Minibinder mutations against a Bacteroidota RNA polymerase sigma-70 factor

The binder covers a mostly helical surface in the C-terminal half of a Bacteroidota RNA polymerase sigma-70 factor, where hydrophobic side chains lie among arginines and lysines. It is a 68-residue minibinder that meets this surface mainly with its third and fourth helices. All structures and effects on binding described here are computed, not measured.

Target sequence: MDQSFSVCDEDVYNNLYRKHAESLRNHLYFKFGNLKQAEDVVQESFIKLWAKCNSIIYEKAAGFLYTIAKNMFIDSLRQQKVALKFEKNYIETSDIEDPYFHLRTKEFKQKIEAAISALPEKQREAFLLNRIEKLTYKDIANKLQISQTAVENRISKALMKLKEITELQKRNI

Starting binder: SDRIKELARKLANAPPSEHPALLDELAAEMRKRPSGGPTEVERILIAIARGDGSILAIQMLREVVEMQ

Each design mutates the incumbent, meaning the best binder so far, and is compared with it. Mutations are always in the binder.

Design 1 makes Met67Ser near the end of helix 4, where the methionine rests against target Lys163. The predicted change in binding is essentially none. The short serine makes no lasting contact, which suggests that this peripheral interaction contributes little. The starting binder remains the incumbent.

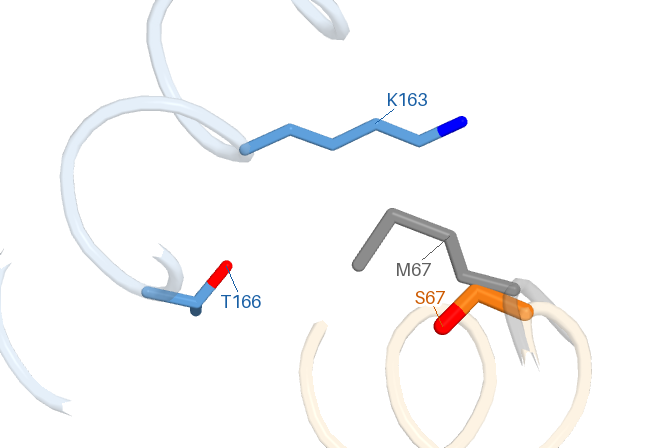
Met67Ser near target Lys163 and Thr166, with the old side chain in gray, the new one in orange and target residues in blue. The close-ups each come from a single predicted structure, whose polar contacts are dashed; the description keeps to bonds found in a majority of the models.

Design 2 pairs Val41Ile with Arg43Lys in helix 3. Val41 fits against target Thr166, Gln169 and Lys170, while Arg43 lies on target Phe101, close to the equally positive Arg104. The pair is predicted to weaken the interaction greatly and is dropped. No reliable placement of the binder emerges, so there are no new contacts to show which of these conservative mutations is responsible.

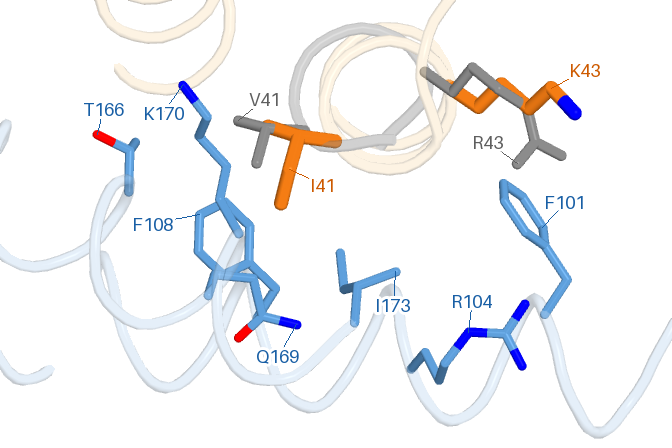
Val41Ile and Arg43Lys with target Phe101, Arg104, Thr166, Gln169 and Lys170.

Design 3 combines Ile44Val and Arg50Gln, also in helix 3. Ile44 nestles among target Phe101, Thr105, Phe108 and Gln169, whereas Arg50 has no persistent partner on the target. The predicted consequence is much weaker binding, and neither mutation is kept. The binder's position becomes uncertain. Valine is one carbon shorter and may underfill the site, but its effect cannot be separated from that of Arg50Gln.

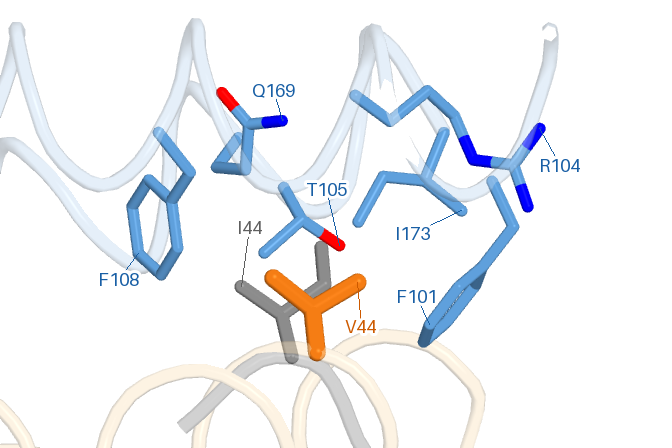
Ile44Val among target Phe101, Thr105, Phe108 and Gln169.

Design 4 changes three of those positions with Val41Tyr, Ile44Asp and Arg50Leu, replacing the valine by target Thr166, the isoleucine between the target's two phenylalanines and the unpartnered arginine. The computed verdict is sharply reduced binding, so the incumbent stays. The complex cannot be modelled reliably. Burying a carboxylate among aromatic rings is generally costly, and tyrosine is far bulkier than valine, so either could contribute.

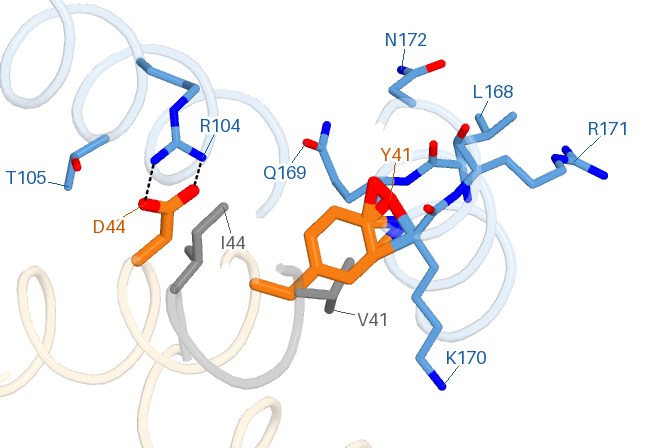
Val41Tyr and Ile44Asp with target Arg104, Thr105, Gln169 and Lys170.

Design 5 makes Glu40Asp in helix 3 and Glu63Ala in helix 4. Glu40 forms a salt bridge with target Arg104 and touches Ile173; Glu63 forms one with target Arg131 and touches Leu159. The predicted effect is unfavorable for binding, and both mutations are discarded. Asp40 keeps its bridge but loses Ile173, while Ala63 only grazes its former partners. The lost Arg131 bridge is a plausible cause, though both shortened side chains give something up.

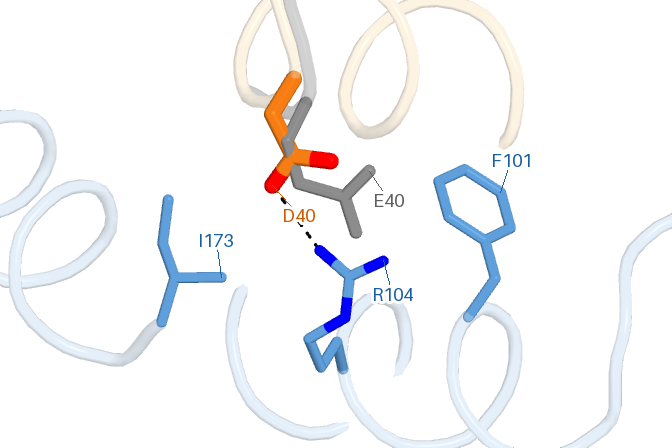
Glu40Asp beside target Phe101, Arg104 and Ile173.

Design 6 tries Arg43Met alone, removing the positive charge near target Arg104 from the residue that lies on Phe101. The predicted change is a large decrease in binding, and the mutation is rejected. The model finds no convincing way to seat the binder. Relieving charge repulsion might have been expected to help, so the arginine seems to supply something that its listed contacts do not reveal.

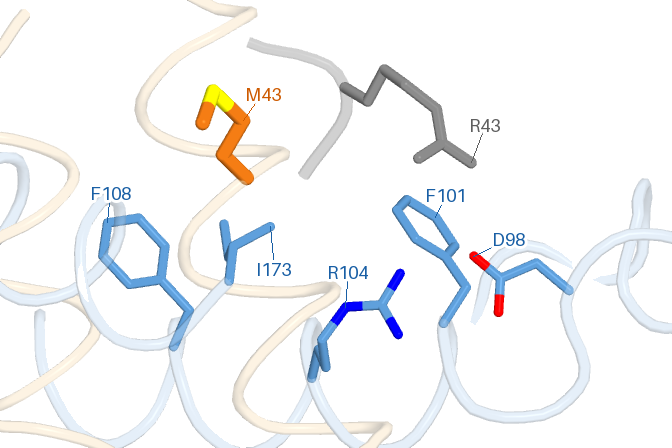
Arg43Met laid onto the earlier design's pose, near target Asp98, Phe101 and Arg104.

Design 7 introduces Ile55Tyr in helix 4, where the isoleucine meets target Ile132. This is predicted to weaken the interaction and is not carried forward. Tyrosine still touches Ile132 but gains no partner for its ring or hydroxyl. A compact aliphatic side chain may simply fit better here.

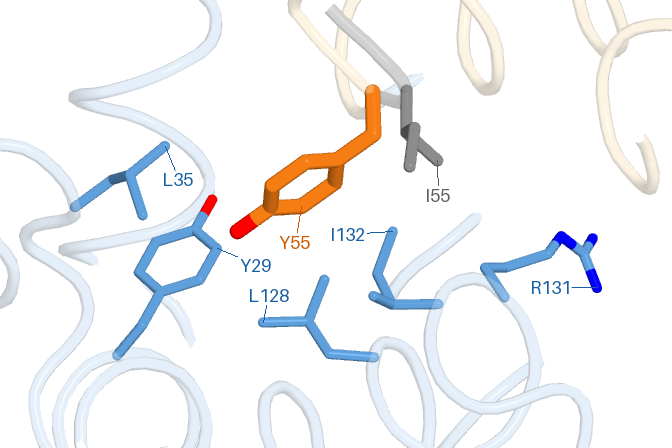
Ile55Tyr with target Leu128, Arg131 and Ile132.

Design 8 makes Arg50Trp, at the helix 3 position that has no regular contact with the target. The modelled consequence is weakened binding, leaving the incumbent in place. Tryptophan finds no partner either, but the binder shifts and its Val41 loses touch with target Thr166. Position 50 may therefore influence binding indirectly, which is further reason not to blame position 44 alone in designs 3 and 4.

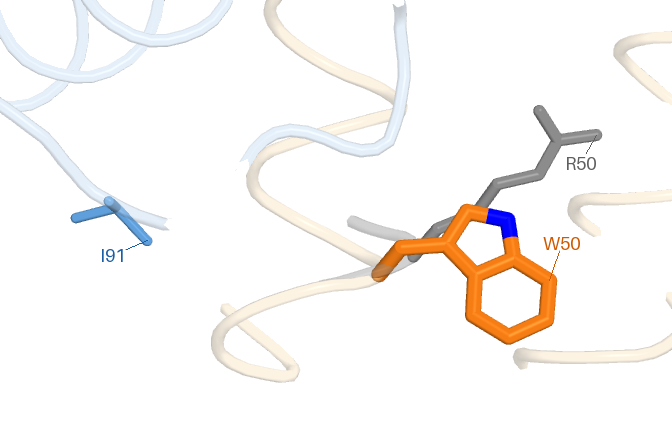
Arg50Trp with target Ile91.

Design 9 isolates Arg43Lys, again replacing the arginine by target Phe101 and Arg104. The predicted verdict is reduced binding, and the arginine stays. Lysine still meets Phe101 and no longer sits close to Arg104, yet binder Val41 loses Thr166. Since neither lysine nor methionine substitutes well, arginine's flat guanidinium group may matter. The loss is smaller than in design 2, suggesting that Val41Ile adds to the damage there.

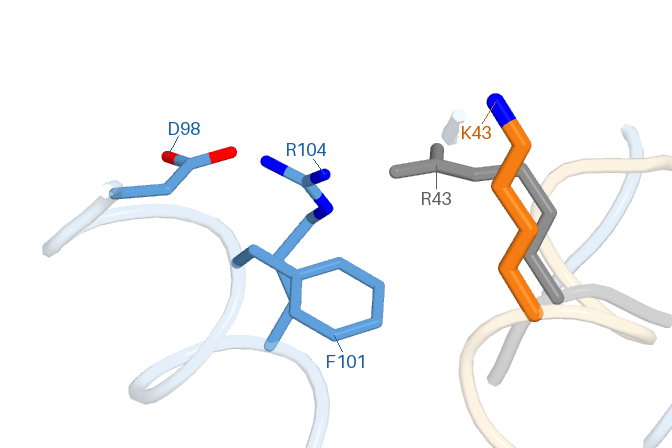
Arg43Lys near target Asp98, Phe101 and Arg104.

Design 10 makes Ile44Met at the site bounded by target Phe101, Thr105, Phe108 and Gln169. The computed effect is favorable for binding, and this design becomes the incumbent. Methionine keeps all four contacts and also reaches Arg104. Its longer, flexible, unbranched chain probably fills the space between the aromatic rings more completely.

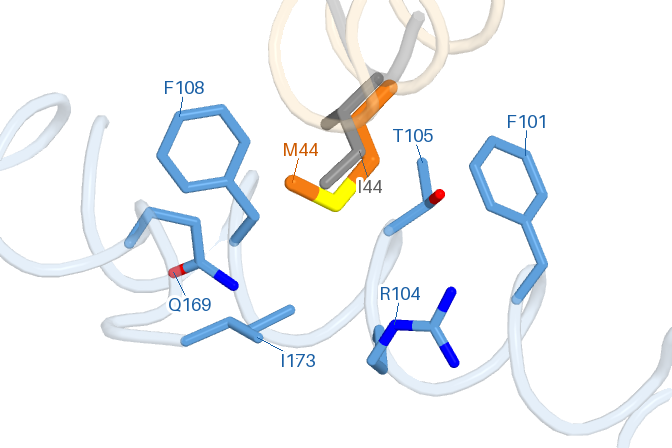
Ile44Met among target Phe101, Arg104, Thr105, Phe108 and Gln169.

Design 11 adds Ala12Glu in helix 1 and Gln59Ile in helix 4. Ala12 makes a backbone hydrogen bond to Lys134 in a target loop, and Gln59 leans on target Arg131. The predicted change is an increase in binding, and both mutations join Met44 in the new incumbent. Glu12 keeps the backbone bond and adds salt bridges to Arg131 and Lys134, while Ile59 touches Phe127 as well as Arg131. Elsewhere, binder Asn13 gains a hydrogen bond to Lys134, Ile55 regains Ile132, and Glu63 settles against Arg131. Charge pairing and added hydrophobic contact are both plausible sources of the gain.

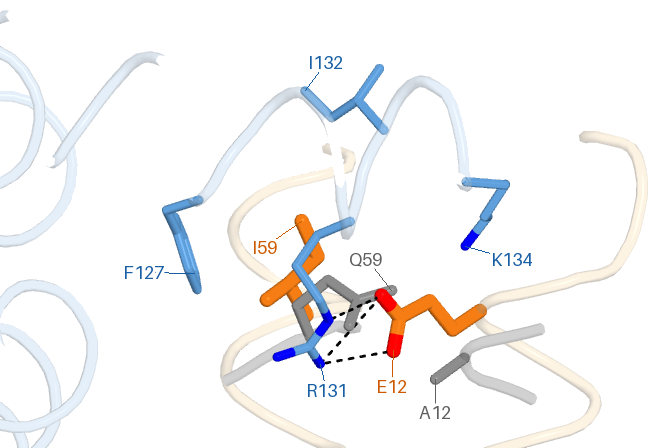
Gln59Ile and Ala12Glu with target Phe127, Arg131, Ile132 and Lys134.

Design 12 couples Glu40Asp with Met60Arg in helix 4. In the incumbent, Glu40 bridges to target Arg104 and touches Phe101 and Ile173, while Met60 rests on target Leu162. The pair is predicted to weaken the interaction severely and is dropped. No dependable bound arrangement emerges. Arginine would bring a large positive group to a greasy spot next to target Lys163, a likely problem, although Glu40Asp is never tested alone.

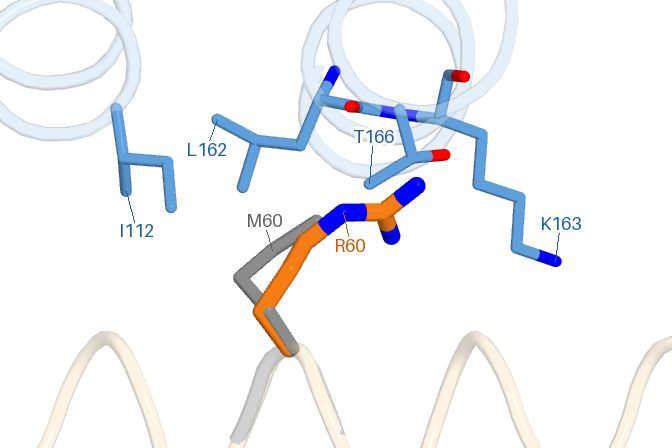
Met60Arg laid onto the earlier design's pose, with target Ile112, Leu162, Lys163 and Thr166.

Design 13 makes only Met60Gln, at the same contact with target Leu162. The predicted consequence is roughly preserved binding, so the incumbent stays. Glutamine still touches Leu162 and forms hydrogen bonds to its backbone and to Thr166. Meanwhile binder Val41 loses Thr166 and Leu56 loses Ile112, so new polar bonds may be offsetting lost packing.

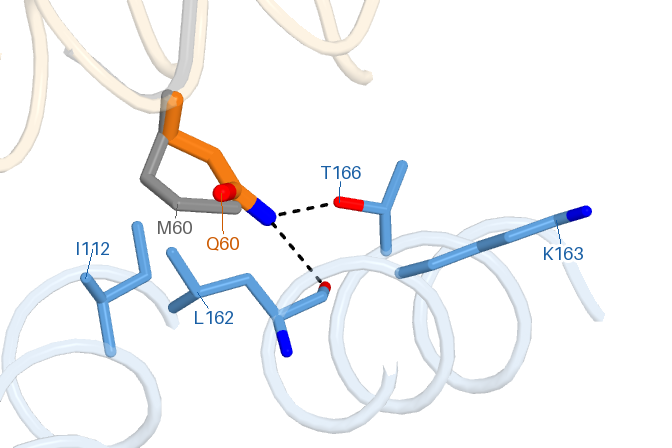
Met60Gln with target Ile112, Leu162, Lys163 and Thr166.

Design 14 makes Ile48Glu and Gly51Asp in helix 3. Ile48 lies against target Thr105 and Lys109, and Gly51 just brushes target Ile91. The modelled verdict is about unchanged binding, and neither mutation is adopted. Glu48 touches Lys109 without a salt bridge, loses Thr105 and sits near the negative Glu113, while Asp51 has no partner. Binder Val41 loses Thr166, and Glu63 its close packing with Arg131. The contacts do not explain why these losses cost so little.

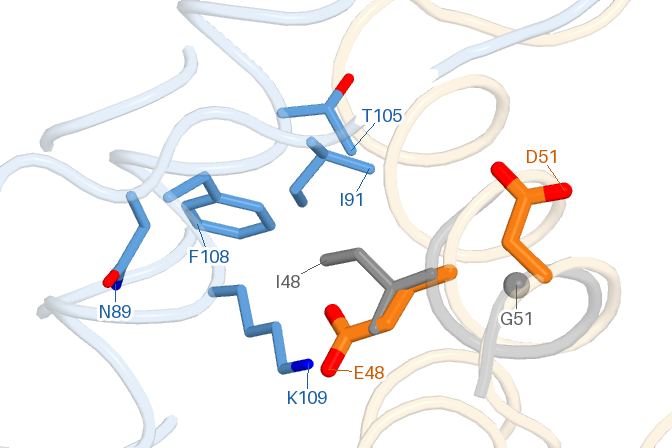
Ile48Glu and Gly51Asp with target Ile91, Thr105, Phe108 and Lys109.

Design 15 combines Gly51Lys, Ser54Asp and Leu56Phe. Gly51 has only its faint contact with target Ile91, Ser54 sits in a loop without a partner, and Leu56 in helix 4 touches target Tyr29, Ile112, Glu113 and Ile116. The predicted effect is favorable, and all three mutations enter the incumbent. The binder shifts, Phe56 lies against Ile116 and Leu128, and Glu63 again loses its close packing with Arg131. Lys51 has no partner and Asp54 approaches the similarly charged Glu113. The aromatic ring on a hydrophobic patch is the most obvious explanation, but no design isolates it.

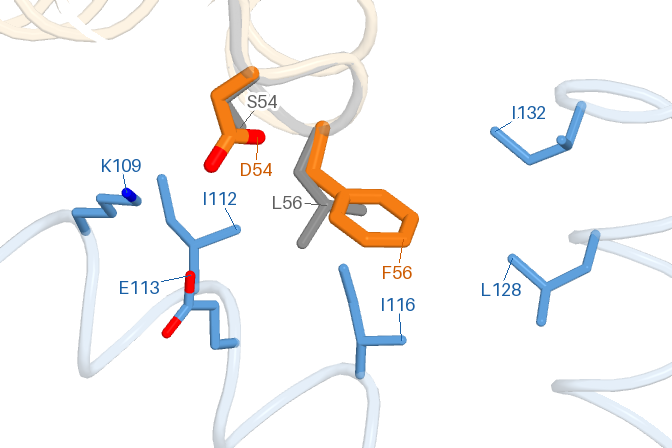
Leu56Phe and Ser54Asp, with the old binder laid onto the new pose, near target Ile112, Glu113, Ile116 and Leu128.

Design 16 makes Asn13Phe in helix 1, Ala21Arg in helix 2 and Met60Leu. Asn13 hydrogen-bonds to target Lys134, Ala21 makes no regular target contact, and Met60 touches target Ile112 and Leu162. The predicted change is a decrease in binding, and the mutations are discarded. Phe13 touches Lys134 without the hydrogen bond, Arg21 finds no partner, and Leu60 keeps both contacts and adds Thr166. The lost bond may be responsible, but the three effects cannot be separated.

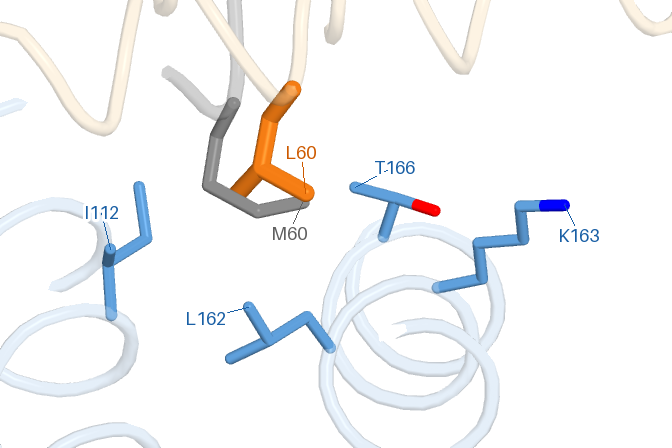
Met60Leu with target Ile112, Leu162, Lys163 and Thr166.

The best binder overall is design 15, carrying Ala12Glu, Ile44Met, Gly51Lys, Ser54Asp, Leu56Phe and Gln59Ile. Its interface is modelled with confidence, and it is predicted to bind far better than the starting binder.

Final binder: SDRIKELARKLENAPPSEHPALLDELAAEMRKRPSGGPTEVERMLIAIARKDGDIFAIIMLREVVEMQ

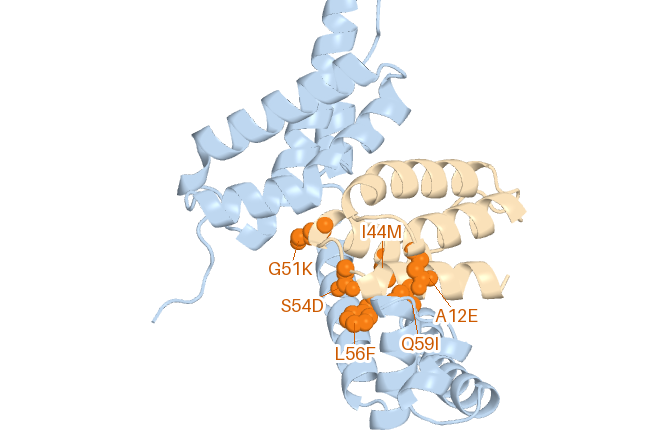
The final complex, with the target in pale blue, the binder in pale orange and the side chains that differ from the start as orange spheres.

The predictions favor a hydrophobic center bordered by acidic residues that pair with the target's positive charges. On binder helix 3, they favor methionine at 44 between target Phe101 and Phe108, flanked by a small valine at 41 and arginine at 43. On helix 4, the favored set is Ile55 against target Ile132, Phe56 against Ile116 and Leu128, and Ile59 against Phe127, though the last two arrive only with other mutations. Position 60 accepts methionine or neutral glutamine. Around this center, binder Glu40 pairs with target Arg104, Asp52 with Lys109, Glu63 with Arg131 and Lys163, and Glu12 with Arg131 and Lys134, aided by Asn13's hydrogen bond. Positions 48, 51 and 67 appear more forgiving.

The predictions disfavor replacing Arg43, putting tyrosine at 55, or putting tryptophan at 50 even though that position makes no direct contact. With less certainty, because these mutations come in combinations, they also argue against a larger residue at 41, a shorter or charged one at 44, arginine at 60, shortened glutamates at 40 and 63, and loss of the hydrogen bond at 13.